# Mutating an antibody Fv against a copper chaperone

The target is a copper chaperone.

Target sequence: MELLIFCTDIKSRKKVRSISPTFNKHSDIINWSVDIEDIDNVLRIEATENLSEDDVINLVQTKGFFIQPLSD

Starting heavy chain (HC) and light chain (LC), each numbered sequentially: VH: QLQLQESGPGLVKPSETLTLTCTVSGGSIEEGVADWVWIRQPPGKGLEWIGHIDLDGKASYNPSLKSRVTVSVDTSKNQFSLKLNSVAATDTALYYCARVRLEEISDNREIWGQGTLVTVSS VL: QSALTQPASVSGSPGQSITISCTGTSSDIGDDNLVSWYQQHPGKAPELMIYKNKFRLSGVSDRFSGSKSGNTASLTISGLQAEDEADYYCSSGEGLLNGVFGGGTKLTVL

Predicted structure:
Amino acid sequence: MELLIFCTDIKSRKKVRSISPTFNKHSDIINWSVDIEDIDNVLRIEATENLSEDDVINLVQTKGFFIQPLSD
Amino acid sequence: QLQLQESGPGLVKPSETLTLTCTVSGGSIEEGVADWVWIRQPPGKGLEWIGHIDLDGKASYNPSLKSRVTVSVDTSKNQFSLKLNSVAATDTALYYCARVRLEEISDNREIWGQGTLVTVSS
Amino acid sequence: QSALTQPASVSGSPGQSITISCTGTSSDIGDDNLVSWYQQHPGKAPELMIYKNKFRLSGVSDRFSGSKSGNTASLTISGLQAEDEADYYCSSGEGLLNGVFGGGTKLTVL
Repeated sequence: MELLIFCTDIKSRKKVRSISPTFNKHSDIINWSVDIEDIDNVLRIEATENLSEDDVINLVQTKGFFIQPLSD
Repeated sequence: QLQLQESGPGLVKPSETLTLTCTVSGGSIEEGVADWVWIRQPPGKGLEWIGHIDLDGKASYNPSLKSRVTVSVDTSKNQFSLKLNSVAATDTALYYCARVRLEEISDNREIWGQGTLVTVSS
Repeated sequence: QSALTQPASVSGSPGQSITISCTGTSSDIGDDNLVSWYQQHPGKAPELMIYKNKFRLSGVSDRFSGSKSGNTASLTISGLQAEDEADYYCSSGEGLLNGVFGGGTKLTVL
């Protein structure tokens, strides 16, 4: 079980509605949240060991959104 | 803590229109990203999804009810409502309103009202 | 009326384990759809207990476990207690938003 944290451009109700089913249907995403009012729109994902950081990046990018890991 | 409470008539005559209102308290209906849902449960039977609406007025309905049902939202009153036309005895049920939060999974993702019994009888 | 089939009732004695099944078509449950379980005590609204087949919400006892195999989901309750007496509903998809529920199962604790 890992906590994965990202900066995104998921900043509106429409963007949340677009991505929410993807996260809610994914069996390796245990928990998630996104803060649409935060300047970085931080996405937090609690994942099983079967879901990597790169896997999440691909999921989000396929929906057409910006995403990158929170950096140092 | 956000709370939901259904209100409306307990008895409605056949062929009339049922109107129910769900009042949101302990928080704003505009908070976060959520869908606002109506569900019913006939006596002794299972749950039946009726429909839901977002704050932009976009609604989705159970196909079996779509021709008779309207859900609406009034943000100024912190309320959303159900209108079901041409009721029959088969519309007798316990009616629930609920909120589903879309930007997270948490213990507060689903918040349900207490339910209100509506009987359709002559 | 219900797209998902559950037994109408099950019963067990305190301390026993029981399983409630939930069966649908491949489009309702299959590999691509996740199952949730709700508990409803008399006079109360349903409460979500298990989501994504097997994850418990905070505060749900580990006596409750969910699983899915093929087109059948199962809720297992171990160490039955009197307060477990309730109606149990499965749903597939995104719960309240997708609207596919089982007919419900009344659990009686003898």

Every structure and binding outcome here is a computational prediction, not a measurement.

## Variant 1

In the starting design, our first reference, HC Asp35 forms a salt bridge with target Arg17, and LC Leu34 rests against target Lys25 and Ser27. With HC D35S/LC L34I, would predicted binding remain the same?

Result: Yes, about the same, so the reference stays. Ser35 loses the bridge and Ile34 keeps only Lys25. HC Asp56 now pairs with Arg17, which may compensate.

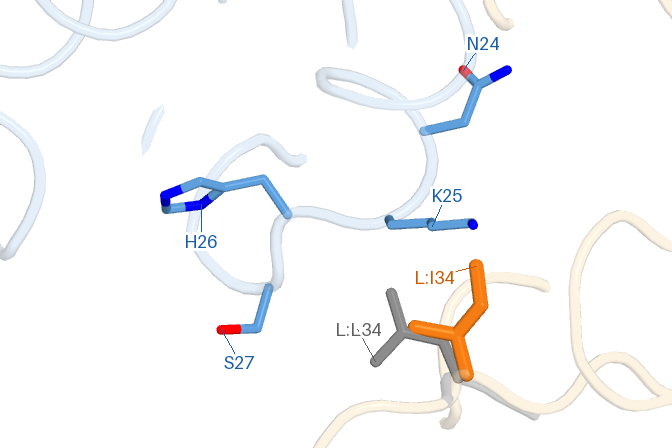
LC L34I, with the old side chain gray, the new one orange, and target Asn24 through Ser27 blue. These views use one predicted model apiece and draw its polar contacts as dashes; the text goes by what most predictions agree on, which may be fewer bonds.

## Variant 2

HC Ala34 hydrogen-bonds through its backbone to target Arg17, and LC Phe55 lies against target Ile30. Is HC A34D/LC F55I predicted to bind less or more tightly than the reference?

Result: About equally, and the reference stays. Both contacts survive, probably because one needs only backbone and the other accepts another hydrophobic side chain.

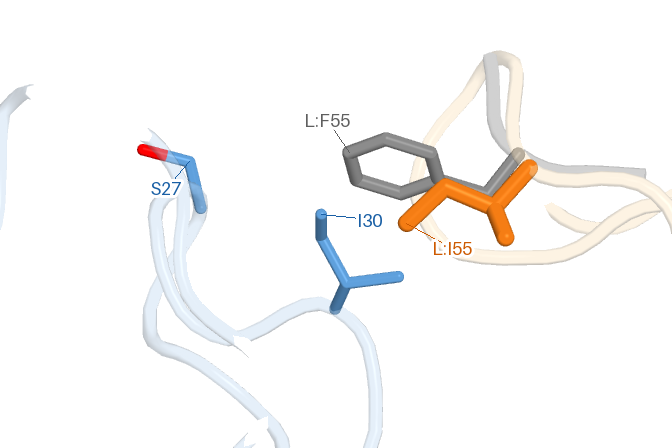
LC F55I beside target Ser27 and Ile30.

## Variant 3

HC Glu103 touches target Val16 and pairs backbones with target Val34, while LC Tyr51 hydrogen-bonds to the backbone of target Ile30. Is HC E103Q/LC Y51F bad news for predicted binding?

Result: No, it is good news, and this becomes the reference. Gln103 bonds to Val34's backbone and adds packing against target Trp32 and Ser33, while Phe51 trades its hydrogen bond for packing on Ile30. HC Glu104 now pairs backbones with Trp32. A closer fit along this target strand may explain the gain, though neither mutation is isolated.

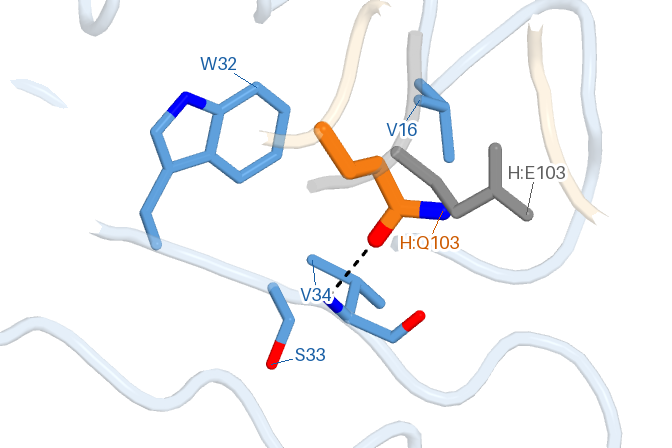
HC E103Q beside target Val16, Trp32, Ser33 and Val34.

## Variant 4

HC Gln103 contacts target Val16 and Trp32 through Val34; HC Glu104 touches target Asn24 and pairs backbones with Trp32. With HC Q103E/E104M, would predicted binding remain the same?

Result: Yes, roughly, and the reference holds. Both positions lose their hydrogen bonds but still lie against Trp32, which may be enough.

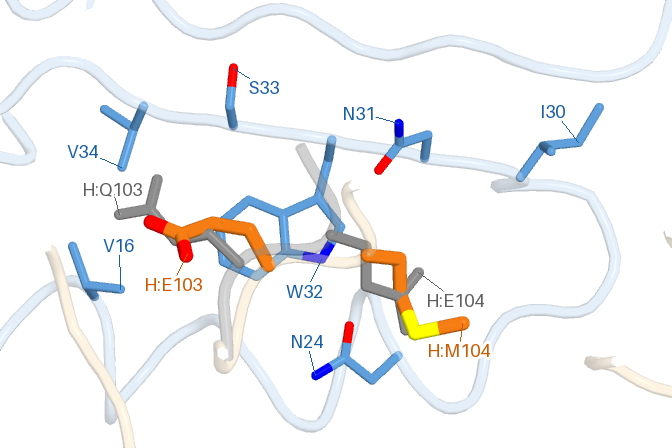
HC Q103E/E104M beside target Val16, Asn24 and Ile30 through Val34.

## Variant 5

HC Gln103 lies along target Trp32 through Val34, and LC Glu94 grazes target Lys25. Is HC Q103G/LC E94D expected to bind less or more tightly than the reference?

Result: About equally, so neither mutation is kept. Gly103 only brushes the strand, and Asp94 grazes target Asn24. New packing by HC Ile105 and LC Phe51 against target Asn31 may offset the loss.

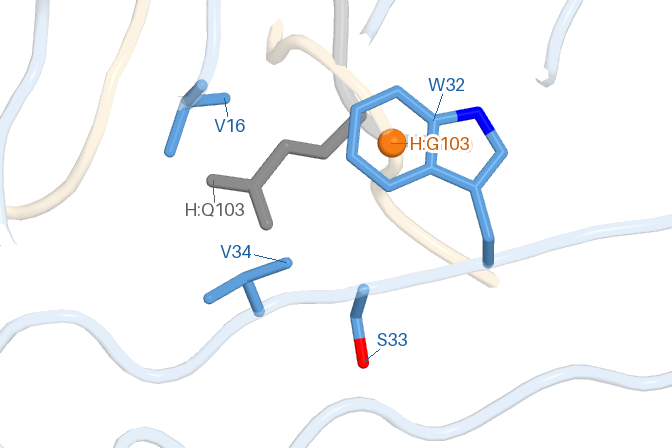
HC Q103G beside target Val16 and Trp32 through Val34.

## Variant 6

HC Gln103 contacts the target strand around Trp32. LC Lys52 touches target Asn24 and hydrogen-bonds to the backbones of target Phe23, His26 and Ile29. Is HC Q103H/LC K52E bad news for predicted binding?

Result: Yes, very bad news; the reference stays. The variant cannot be placed reliably, so its contacts are unknown. Lysine's positive amine suits a cluster of backbone carbonyl oxygens, which would probably repel glutamate, though His103 may contribute.

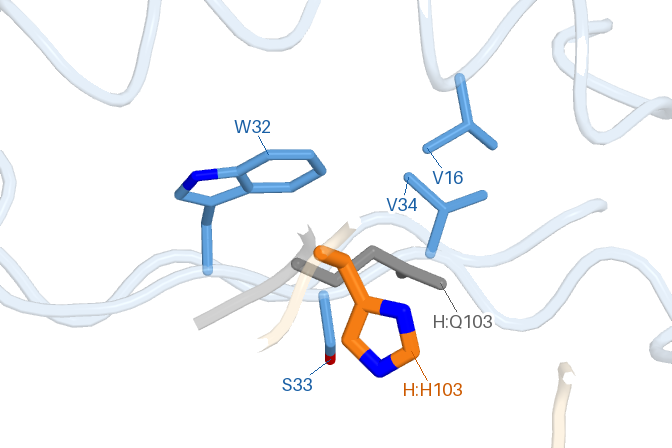
HC Q103H beside target Val16 and Trp32 through Val34.

## Variant 7

HC Asp54, in CDR-H2, forms a salt bridge with target Arg17, and LC Lys52, in CDR-L2, holds the target backbone around His26. With HC D54N/LC K52V, would predicted binding remain the same?

Result: No, it would fall sharply, and the reference stays. No dependable binding geometry emerges. Asparagine lacks the charge and valine's side chain cannot donate hydrogen bonds, so either loss could be responsible.

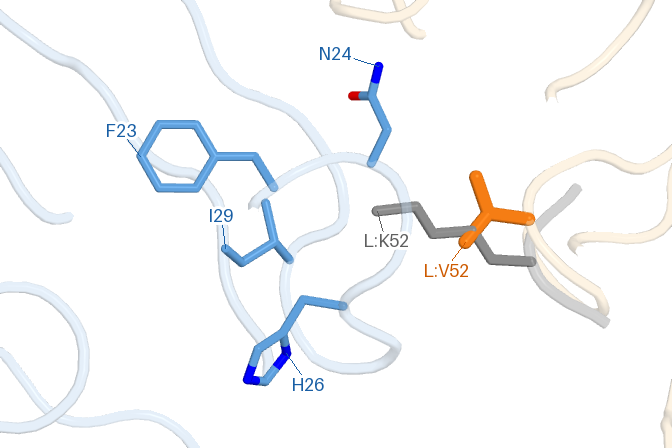
LC K52V, overlaid on the earlier design's pose, beside target Phe23, Asn24, His26 and Ile29.

## Variant 8

HC Arg109 hydrogen-bonds to target Asn31 and the backbone of target Ile30, the residue LC Phe51 rests against. Is HC R109L/LC F51M predicted to bind less or more tightly than the reference?

Result: Far less tightly, so it is dropped. Leu109 makes no lasting contact, and Met51 only skims Ile30 and Asn31. Removing both hydrogen-bond donors and a ring probably loosens the hold on this strand.

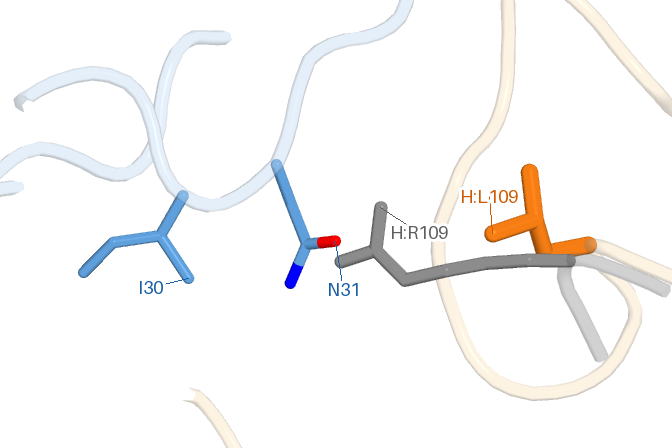
HC R109L beside target Ile30 and Asn31.

## Variant 9

HC Val33, in CDR-H1, sits against target Arg13, Val16 and Arg17, and HC Asp54 pairs with that same Arg17. Is HC V33D/D54E bad news for predicted binding?

Result: No, it is good news, and this becomes the reference. Asp33 touches only Val16, Glu54 keeps the salt bridge, and the backbones of HC Leu102 and Ile105 gain bonds to target Ser20 and Asn31, respectively. Extra negative charge plausibly suits the arginine-bearing helix, although Asp33 forms no salt bridge itself.

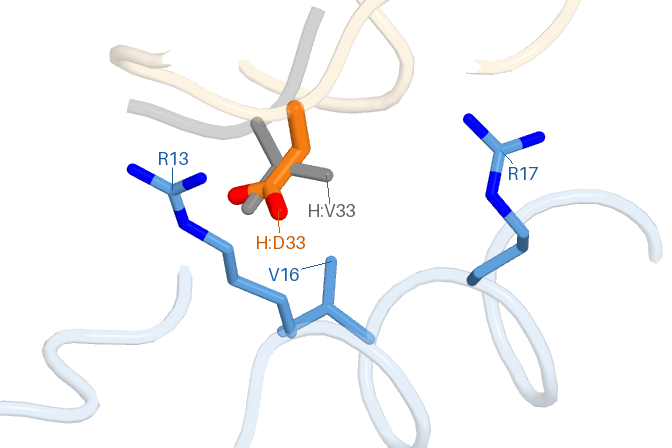
HC V33D beside target Arg13, Val16 and Arg17.

## Variant 10

HC Glu30 bonds through its backbone to target Arg13, and HC Glu54 pairs with target Arg17. With HC E30G/E54D, would predicted binding remain the same?

Result: Yes, about the same, leaving the reference unchanged. Gly30 hardly reaches Arg13, while Asp54 keeps the salt bridge. Either acid seems to serve at HC 54, which hints, without proving, that V33D mattered more in variant 9.

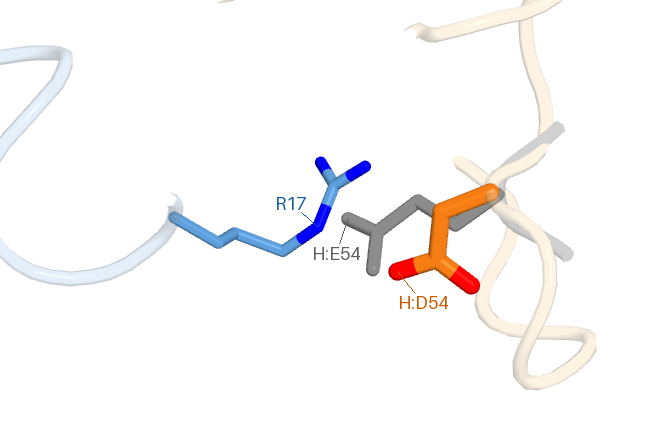
HC E54D beside target Arg17.

## Variant 11

HC Ile105 touches target Asn24 and bonds through its backbone to target Asn31; LC Phe51 rests on target Ile30. Is HC I105Y/LC F51R expected to bind less or more tightly than the reference?

Result: Less tightly, and the reference holds. Tyr105 lies against target Ser33 instead, Arg51 hydrogen-bonds to Ile30's backbone and Asn31, and HC Ser106 loses packing and a hydrogen bond with Asn31. The new bonds may not repay the displaced ones.

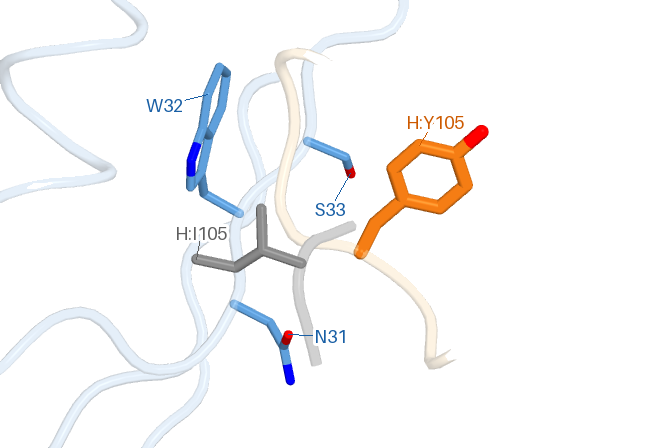
HC I105Y, with the old binder overlaid on the new pose, beside target Asn31, Trp32 and Ser33.

## Variant 12

LC Phe51, a framework residue, rests on target Ile30, while LC Leu57, in CDR-L2, has no consistent target contact. Is LC F51Y/L57P bad news for predicted binding?

Result: No, it is good news, and this becomes the reference. The restored Tyr51 again hydrogen-bonds to Ile30's backbone, and Pro57 makes no lasting contact. The hydroxyl may help, or proline may stiffen the loop. Variant 3 improves while losing this tyrosine, so the credit remains uncertain.

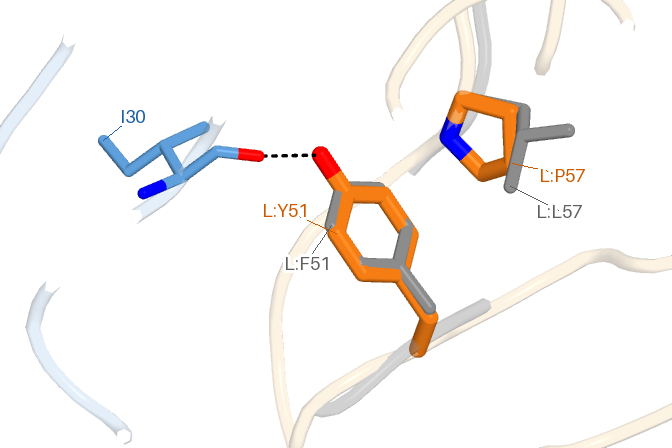
LC F51Y/L57P shown with target Ile30.

## Variant 13

HC Glu54 pairs with target Arg17, and LC Lys52 bonds to the backbones of target Phe23, His26 and Ile29. With HC E54Q/LC K52L, would predicted binding remain the same?

Result: No, it would drop steeply, and the reference stays. The modelled placement is too uncertain to give contacts. As in variant 7, both charges disappear, suggesting that similar bulk cannot replace them.

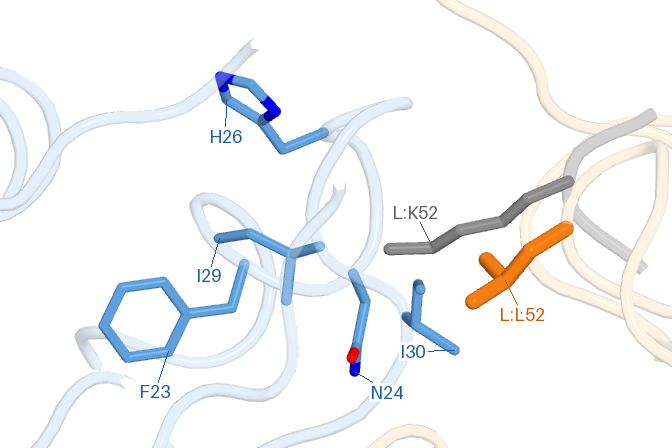
LC K52L, overlaid on the earlier design's pose, beside target Phe23, Asn24, His26 and Ile29.

## Variant 14

HC Gly32 bonds through its backbone to target Arg13, and LC Glu94 now forms a salt bridge with target Lys25. Is HC G32R/LC E94Y predicted to bind less or more tightly than the reference?

Result: Less tightly, so it is not kept. Arg32 pairs with target Glu37 but sits close to the positive Arg13, which loses its bond to HC Glu30. Tyr94 packs against target Asn24 and Lys25 without a salt bridge. Repulsion and the lost pairing probably outweigh the new contacts.

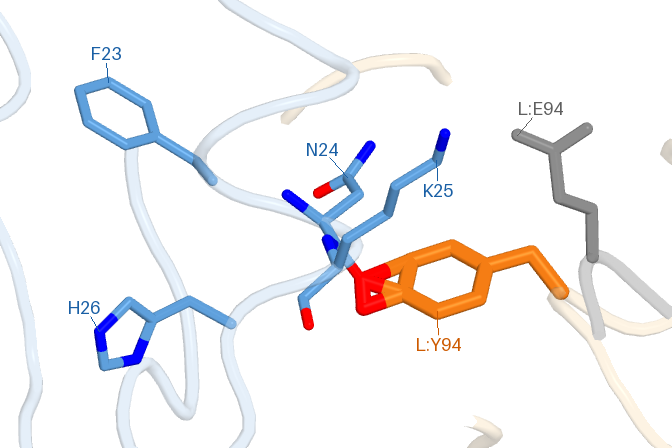
LC E94Y beside target Phe23 through His26.

## Variant 15

HC Glu54 and Leu102 both contact target Arg17, and the leucine's backbone bonds to target Asn24. Is HC E54Q/L102R bad news for predicted binding?

Result: Yes, the loss is large, and the reference stays. Gln54 lets go of the target, while Arg102 keeps the backbone bond but puts positive charge beside Arg17. Trading attraction for repulsion is the likely cause.

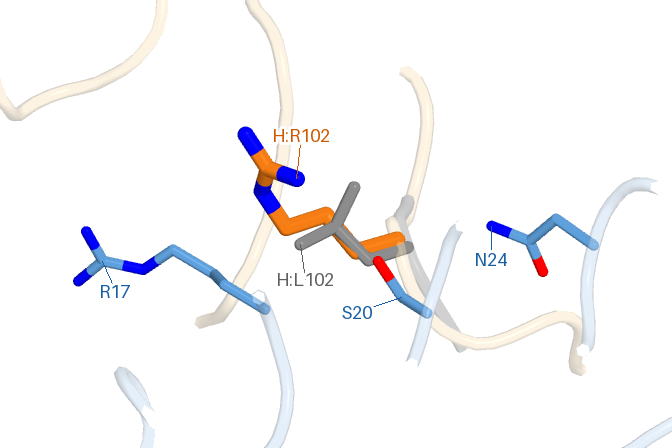
HC L102R beside target Arg17, Ser20 and Asn24.

## Variant 16

HC Gly32 and Glu104 use their backbones to bond to target Arg13 and Trp32, respectively. With HC G32Y/E104Y, would predicted binding remain the same?

Result: No, it would decrease, and the reference holds. Tyr104 keeps the backbone pairing, but Tyr32 only grazes Arg13, which gains a bond to HC Glu31. LC Phe55 also loses target Thr48. Position 32 may need glycine's small size, though the contacts do not settle the cause.

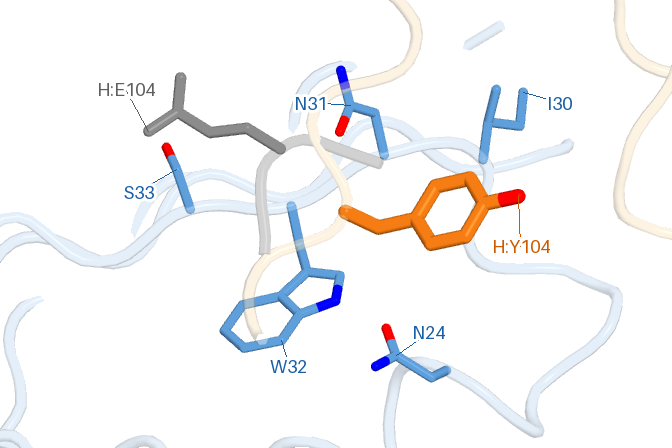
HC E104Y beside target Asn24 and Ile30 through Ser33.

## Variant 17

In CDR-H3, HC Gln103 contacts target Trp32 through Val34, and HC Ser106 packs against target Asn31, bonding to it through backbone and side chain. Is HC Q103L/S106G predicted to bind less or more tightly than the reference?

Result: Far less tightly, so the reference stays. Leu103 shifts to target Val16, Gly106 scarcely meets Asn31, and HC Ile105 loses its bond there. Since position 103 tolerates glutamate and glycine in earlier variants, losing serine is the likelier cause, though leucine may also disturb the loop.

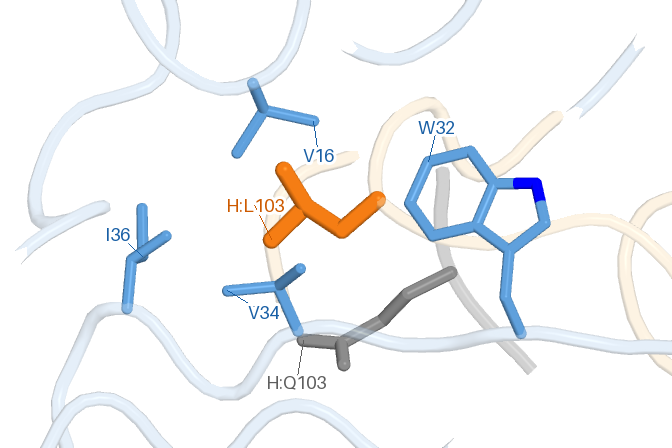
HC Q103L, with the old binder overlaid on the new pose, beside target Val16, Trp32, Val34 and Ile36.

## The final design and the target's preferences

The best design is variant 12, predicted to bind far better than the start. It carries HC V33D/D54E/E103Q and LC L57P, with LC position 51 back to tyrosine.

Final sequence: VH: QLQLQESGPGLVKPSETLTLTCTVSGGSIEEGDADWVWIRQPPGKGLEWIGHIELDGKASYNPSLKSRVTVSVDTSKNQFSLKLNSVAATDTALYYCARVRLQEISDNREIWGQGTLVTVSS VL: QSALTQPASVSGSPGQSITISCTGTSSDIGDDNLVSWYQQHPGKAPELMIYKNKFRPSGVSDRFSGSKSGNTASLTISGLQAEDEADYYCSSGEGLLNGVFGGGTKLTVL

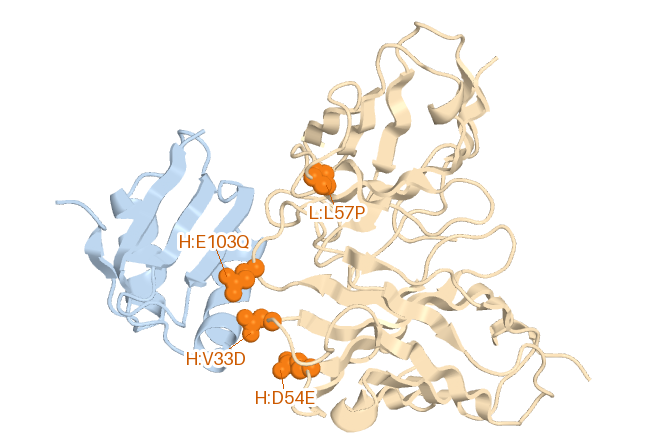
The final complex, with the target pale blue, the binder pale orange, and side chains that differ from the start as orange spheres.

Mutations come in pairs throughout, so preferences at single positions are inferences. Facing target Arg13 and Arg17, the predictions favor an acidic surface: Asp or Glu at HC 54 and probably Asp at HC 33, alongside a small HC Gly32 and an uncharged HC Leu102. Around the end of that helix, they favor LC Lys52 donating hydrogen bonds to the target backbone, and perhaps an acid at LC 94 near target Lys25.

Along target Ile30 through Val34, they favor backbone hydrogen bonds from CDR-H3, a small polar HC Ser106, retention of HC Ile105 and Arg109, and an aromatic ring at LC 51. HC 30, 34 and 35 and LC 34 and 55 appear more forgiving.

The predictions argue against replacing LC Lys52, neutralizing HC 54, placing positive charge beside the target's arginines, or stripping away the polar contacts to target Asn31.